# Tuning a minibinder against THO complex subunit 6

The target is a THO complex subunit 6 homolog from the fish group Percomorphaceae, possibly just one domain of it. The site lies toward the end of the chain, across several strands and their neighboring loops.

Target sequence: TDSRVFQSCARPQYGKWISCLTTDSDWMLCGGGPSLSLWHLRSLSPTSIFPLTGCQRQTSFYQDMILAVGEGPSVAHCLLGGEVKAQIPCTPQSLNTLQLNTNSAEHRMLTVGGSSNHIDVFTNLSYRAFSLSF

The starting binder, 72 residues and mostly helical: YRISSIVYFLRFYGRNRDIYDWLYRFLRDFVRTSSIVSTRLRRFLDFLERYLETGNEEILEEFLDYFEREEA

Backbone model:
Amino acid sequence: TDSRVFQSCARPQYGKWISCLTTDSDWMLCGGGPSLSLWHLRSLSPTSIFPLTGCQRQTSFYQDMILAVGEGPSVAHCLLGGEVKAQIPCTPQSLNTLQLNTNSAEHRMLTVGGSSNHIDVFTNLSYRAFSLSF
Amino acid sequence: YRISSIVYFLRFYGRNRDIYDWLYRFLRDFVRTSSIVSTRLRRFLDFLERYLETGNEEILEEFLDYFEREEA
């Protein structure tokens, strides 16, 4: 079943391709151009399309939210219903990696990185407390 | 608010192994997906690996000494 959903997400003739996939239970996030989409795996259909510009390179579920990074210099905070709640500026001009640390409530953090050797570290997901320069 | 230094990060979190383990996992993935990885980043990753494997605080002090010098 996952193969058919992947093929539905990747339709280059319509400007759609897959840059990243993330699953959680019955749900899948499909990132790519031109948009990020949320899919219900049992129905094999998209339930939300997020109005983000550019290719999304990595995504993650977190509670009732979706986090995404890609070609732009921002991490997107999205609600499951399709709303882009915020786009938080990051130091790199484009991003390719994100990671949540949810193992400790005291250190609930988000790191992102991309086109430069700067790694941004967010506390409470939205406050950039550090920008590590390598 | 000005936090852009590896040294400030290391001093802020001290010896919090959970933070360092998490950062190590992130950097390992980042290096695999990025086309441009500086020597400083590779050295930092190597130091994190050694620290997490041994628990030796002398290695953490090596981190601080190495990264305290601004890279000219």
């Amino acid at each position: 079943t996952d193969s058919r959903v992947f093929q539905s997400c990747a339709r280059p003739q319509y400007g759609k391709w897959i840059s990243c996939l993330t699953t959680d239970s019955d749900w899948m996030l499909c990132g790519g151009g031109p948009s990020l989409s949320l899919w219900h795996l049992r129905s094999l259909s998209p339930t939300s399309i997020f109005p983000l510009t550019g290719c999304q390179r990595q995504t993650s579920f977190y509670q009732d939210m979706i986090l995404a990074v890609g070609e732009g210099p921002s991490v997107a905070h999205c609600l499951l219903g399709g709303e882009v709640k915020a786009q938080i500026p990051c130091t790199p001009q484009s991003l390719n990696t994100l990671q949540l640390n949810t193992n400790s409530a005291e250190h609930r953090m988000l790191t992102v990185g991309g086109s430069s050797n700067h790694i941004d570290v967010f506390t409470n997901l939205s406050y950039r407390a550090f920008s590590l320069s390598f | 608010y000005r936090i852009s230094s590896i040294v400030y990060f290391l001093r802020f979190y001290g010896r919090n192994r959970d933070i360092y383990d998490w950062l190590y996992r992130f950097l390992r993935d980042f290096v695999r997906t990025s086309s441009i990885v500086s020597t400083r980043l590779r050295r930092f990753l190597d130091f994190l690996e050694r620290y997490l494997e041994t628990g030796n605080e002398e290695i953490l002090e090596e981190f601080l000494d190495y990264f305290e010098r601004e890279e000219a």

Every structure and binding effect described here is computed, not measured. Each candidate adds mutations to the best binder so far, called the template.

1. Would swapping the template for Y1→F, I3→L and F30→Q improve predicted binding? Y1 and I3 graze target R128 and S131, respectively, while F30, in helix 2, rests on target T97, G113, G114 and I119. No, the prediction is a setback. The binder shifts, and Q30 hydrogen-bonds to the backbone of target G114 and meets target F134. That bond may be poor compensation for the ring.

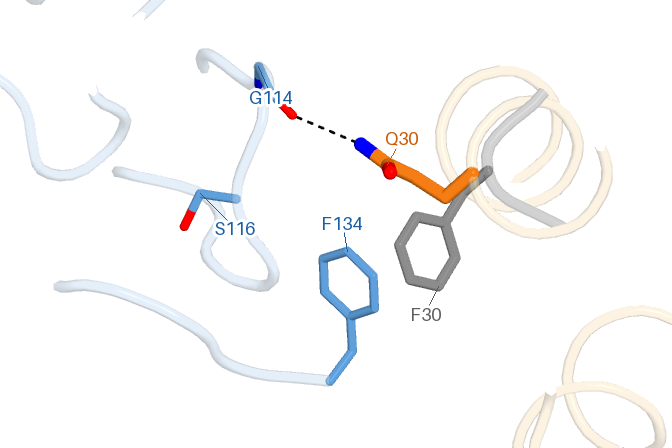
F30→Q near target G114, S116 and F134, with the old binder laid onto the new pose (old side chain gray, new orange, target residues blue). These views use one predicted model apiece and draw its polar contacts as dashes; the discussion ignores those that don't recur across predictions.

2. Do S4→I, S34→V and R40→V raise the binder's predicted affinity? S4, in the binder's strand, brushes target residues 131–133, loop residue S34 hydrogen-bonds to target N96, and R40, in helix 3, leans on target F134. No, predicted binding is worse. I4 and V40 find no lasting contact, and V34 cannot make serine's hydrogen bond. Any of these losses could contribute.

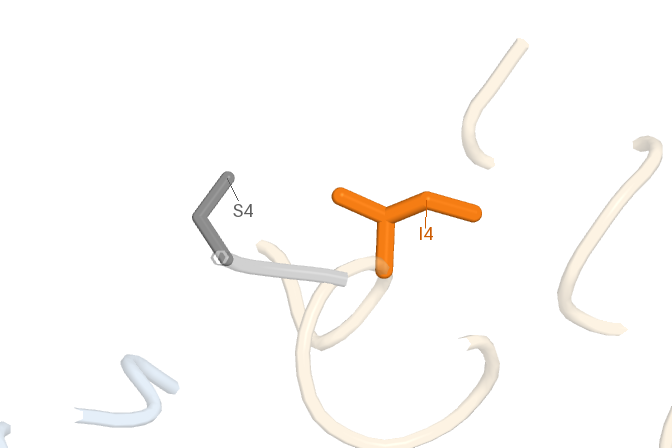
S4→I, with the old binder laid onto the new pose and no target residue near enough to draw.

3. Would a candidate with S5→R and F30→M be expected to lose grip? Loop residue S5 skims target S131 and L132, and F30 covers the patch around target G113. Yes, its modelled grip loosens sharply. No reliable bound structure emerges, so contacts cannot explain the drop.

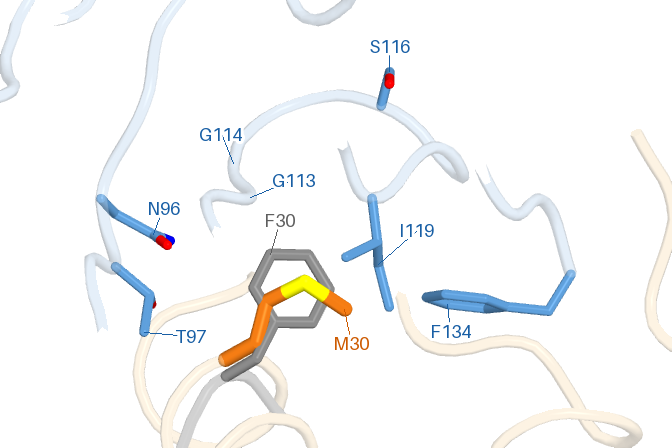
F30→M among target N96, T97, G113, G114, S116, I119 and F134.

4. Can we order F12→V with F30→A without worrying about losing predicted binding? F12, in helix 1, lies against target F130, and F30 against target T97, G113, G114 and I119. No, binding is predicted to drop steeply. The candidate cannot be placed with confidence; shrinking two aromatic side chains plausibly removes too much nonpolar surface.

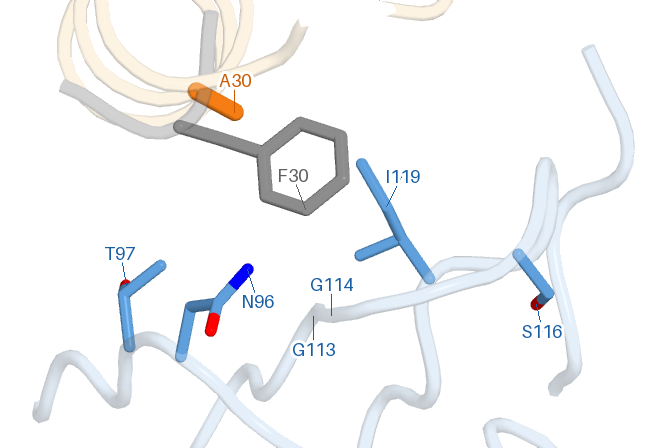
F30→A beside target N96, T97, G113, G114, S116 and I119.

5. How does a candidate with Y1→R, Y13→T and F30→I compare with the template? Y1 just reaches target R128, Y13 in helix 1 covers target H107, M109 and F130, and F30 holds its usual patch. Its predicted affinity falls short. R1 has no stable partner, T13 only grazes the target, and I30 keeps just target G113 and I119. The smaller, branched side chains probably cover less than the rings do.

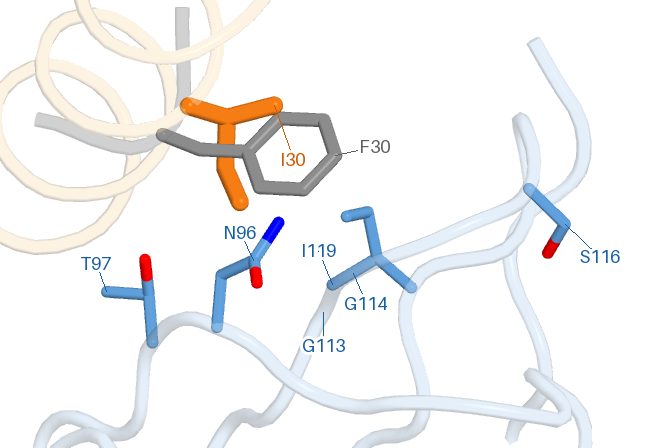
F30→I with target N96, T97, G113, G114, S116 and I119.

6. Would switching to I6→Q and F26→Y improve our binder? I6, in helix 1, touches target F134, and F26, in helix 2, nestles among target T97, L98, Q99, T111, V112 and I119. No, it is a large computed setback, with no trustworthy pose. Tyrosine's added hydroxyl may not fit, or polar glutamine may suit target F134 poorly.

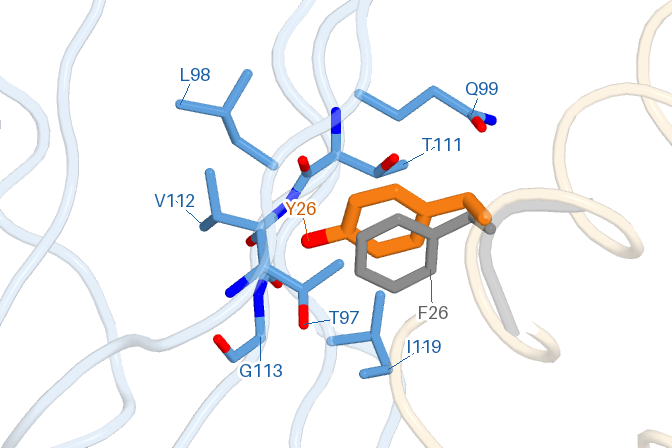
F26→Y laid onto the earlier design's pose, among target residues including T97, Q99, T111 and I119.

7. Do Y1→G and I36→V strengthen computed binding? Both are loop positions in glancing contact, with target R128 and N117 respectively. Yes, predicted binding goes up, and this candidate becomes the template. G1 makes no lasting contact, V36 still grazes target N117, and binder S34 loses its hydrogen bond, so the contacts do not explain the gain.

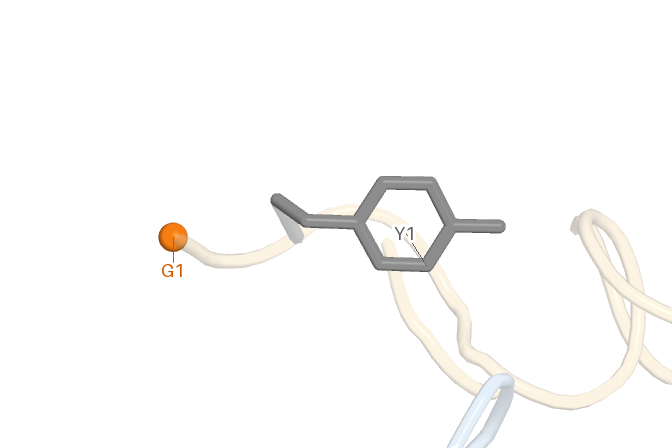
Y1→G, with the old binder laid onto the new pose and no target residue in drawing range.

8. Would D29→S and F63→M cost the binder any predicted grip? D29, in helix 2, brushes target Q58 and T97, while F63, in helix 4, has no regular contact with the target. No, the modelled grip tightens, and both mutations carry forward. S29 only skims target T97, and M63 stays off the interface, leaving the cause unclear.

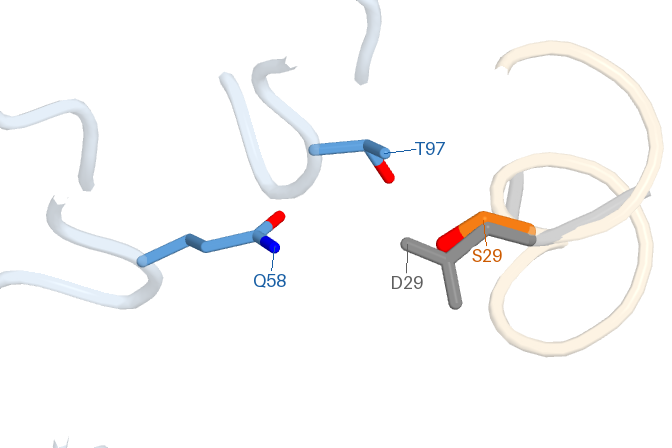
D29→S next to target Q58 and T97.

9. Is it safe to order F30→L with R42→E? F30 sits on target T97, G113, G114 and I119, while R42, in helix 3, has no steady target partner. No, binding is expected to drop. L30 keeps that patch except for target T97, and E42 stays uninvolved. Leucine may be an incomplete substitute for the ring, though the charge reversal could also matter.

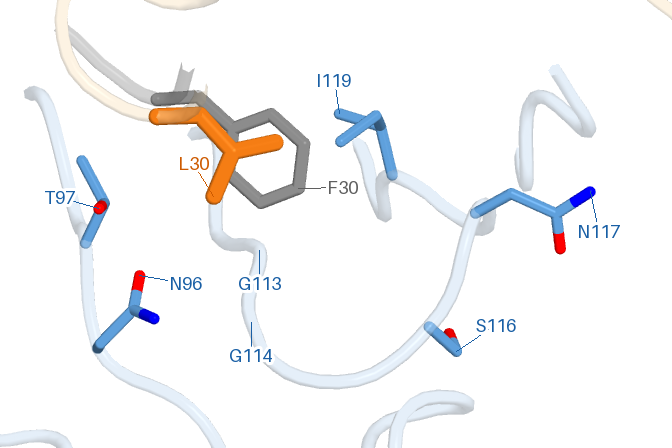
F30→L among target N96, T97, G113, G114, S116, N117 and I119.

10. How do S5→T, Y13→F and D18→N measure up against the template? S5 now hydrogen-bonds to the backbone of target S131 and S133, Y13 rests on target M109 and F130, and D18, in helix 2, grazes target N103. Predicted affinity matches closely, so the template stays. T5 keeps the bond to target S131, F13 keeps both partners, and N18 hydrogen-bonds to target N101 and E106. Binder F30 and T33 lose contact with target T97, perhaps offsetting the gains.

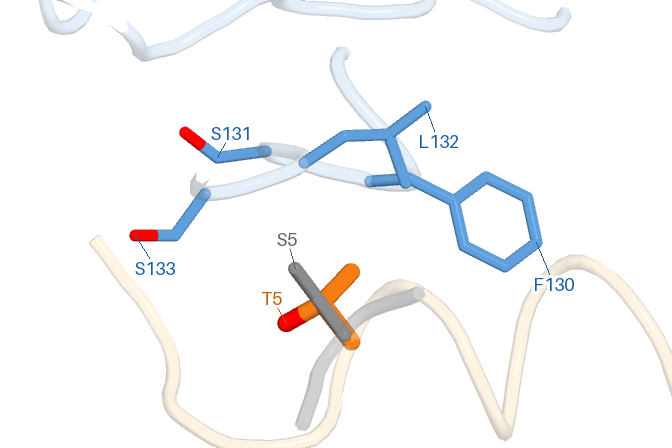
S5→T alongside target F130, S131, L132 and S133.

11. Would trading the template for S5→L and D18→K be an improvement? S5 bonds to the target's backbone, and D18 lightly touches target N103. No, the prediction is a large setback. L5 meets target F130 but loses those bonds, and K18 finds no partner. Since threonine appears tolerated, a hydroxyl at position 5 may matter here, though lysine could share the blame.

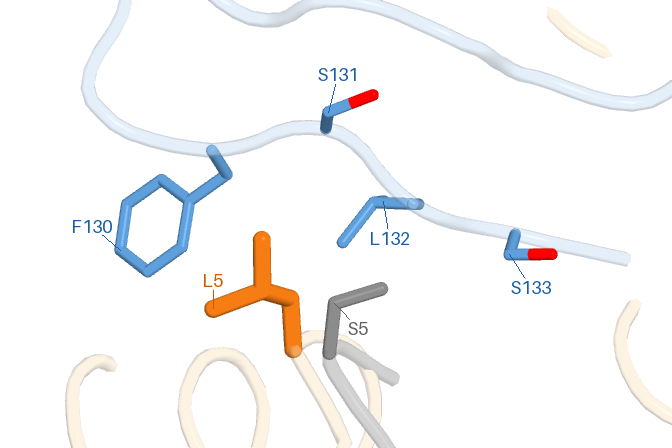
S5→L facing target F130, S131, L132 and S133.

12. Is the binder predicted to do better with F9→P and R40→G? F9, in helix 1, presses on target V121, F130 and L132, while R40 bonds to the backbone of target S133 and touches target F134. No, computed binding is far worse. P9 loses target V121, and G40 hardly reaches target F134. Proline and glycine also tend to destabilize helices, which probably adds to the damage.

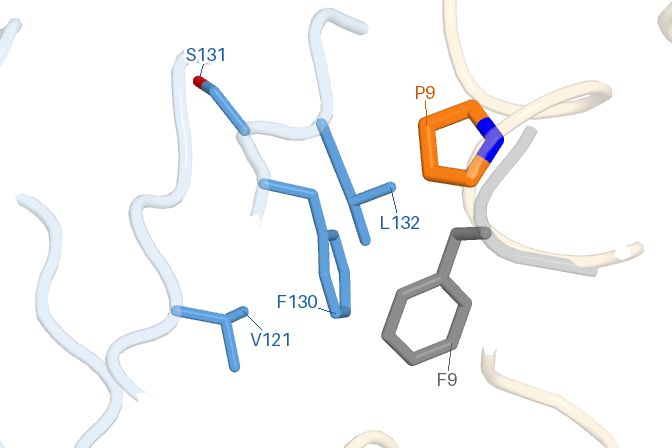
F9→P near target V121, F130, S131 and L132.

13. Would W22→S, F26→H and L41→N loosen the binder's modelled grip? In helix 2, W22 spreads over target residues 99–101, 109–111 and V121, and F26 sits among target T97, T111 and their neighbors. L41, in helix 3, touches target F134. No, the predicted grip tightens, and all three join the template. H26 keeps phenylalanine's contacts and adds hydrogen bonds to target T97 and T111. S22 bonds to target N101, and N41 to target N117 and the backbone of target F134. Binder R2 and S4 also pair backbone to backbone with target S131. Matching the site's polar groups likely helps, though no single mutation can be credited.

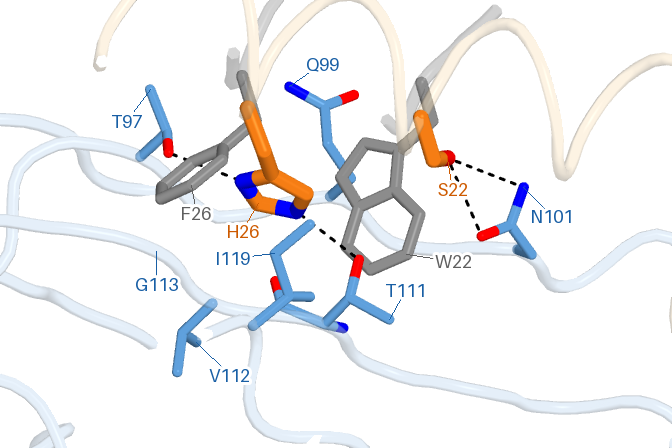
F26→H and W22→S, with the old binder laid onto the new pose, near target residues including T97, Q99, N101 and T111.

14. Can we order S4→L, H26→I and N41→L without risking computed binding? S4 pairs with target S131, H26 bonds to target T97 and T111, and N41 bonds to target N117 and F134. No, binding is predicted to fall. L4 loses steady contact, while I26 and L41 still touch the target but without hydrogen bonds. This suggests that nonpolar bulk cannot replace those bonds.

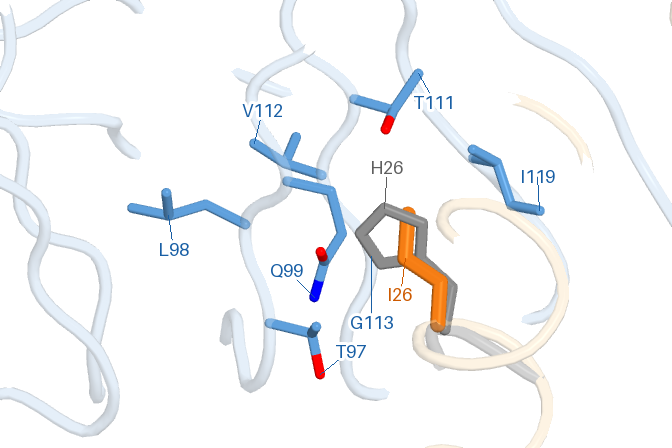
H26→I among target T97, L98, Q99, T111, V112, G113 and I119.

15. Where do I19→K and L27→P leave modelled affinity relative to the template? Both lie in helix 2, I19 against target N101 and M109, and L27 against target F134. Predicted affinity falls far short, and no dependable pose appears. Proline may disrupt this central helix, and lysine puts a charge where a nonpolar side chain meets the target's methionine.

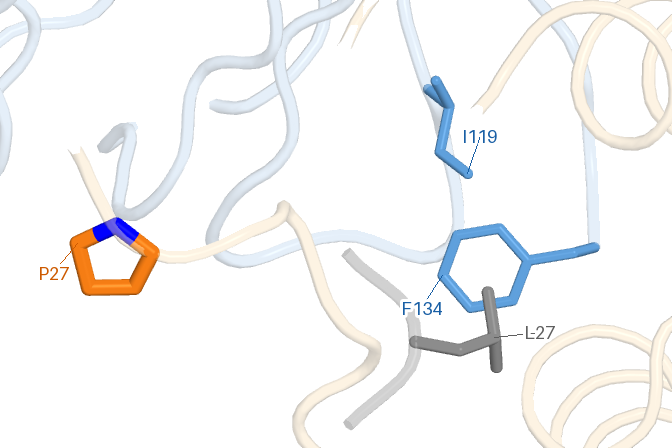
L27→P laid onto the earlier design's pose, beside target I119 and F134.

16. Would adopting S4→L and I6→L improve on the template? S4 touches target F130 and pairs with target S131, and I6 rests on target F134. No, it is a large predicted setback. L4 disengages, L6 moves to target L132, and binder R2 loses its backbone bond. Both candidates with L4 lose this strand pairing, hinting that leucine disturbs it.

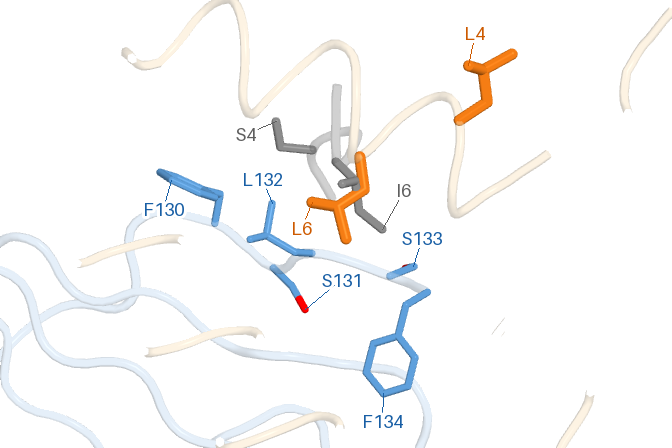
I6→L and S4→L along target F130, S131, L132, S133 and F134.

The best design is candidate 13, which carries Y1→G, W22→S, F26→H, D29→S, I36→V, L41→N and F63→M. It is predicted to bind far better than the starting binder, and its interface is modelled with confidence.

Final sequence: GRISSIVYFLRFYGRNRDIYDSLYRHLRSFVRTSSVVSTRNRRFLDFLERYLETGNEEILEEMLDYFEREEA

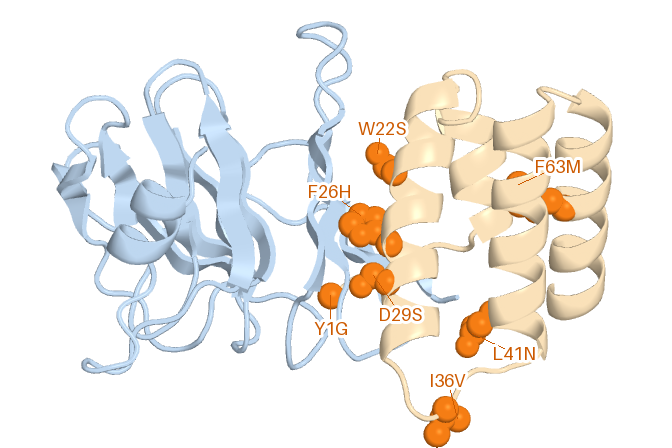
The whole final complex, with the target pale blue, the binder pale orange and side chains that differ from the start as orange spheres.

The predictions favor a binder that meets two kinds of surface. On the nonpolar side, aromatic binder residues F9 and Y13 cover target M109 and F130, I19 also meets target M109, and I6, L27, F30 and F44 gather around target F134. Phenylalanine looks like the safest choice at position 30: every replacement fares worse, although each comes with other mutations.

On the polar side, the predictions favor compact hydrogen-bonding side chains, as a set: histidine at 26 for target T97 and T111, serine at 22 for target N101, and asparagine at 41 for target N117. They also favor keeping serine at 4, so that the binder's strand can pair with target S131. They argue against leucine at 4 or 5, proline in the contacting helices, shrinking the aromatic side chains at 9, 13 and 30, and trading hydrogen bonds for nonpolar bulk.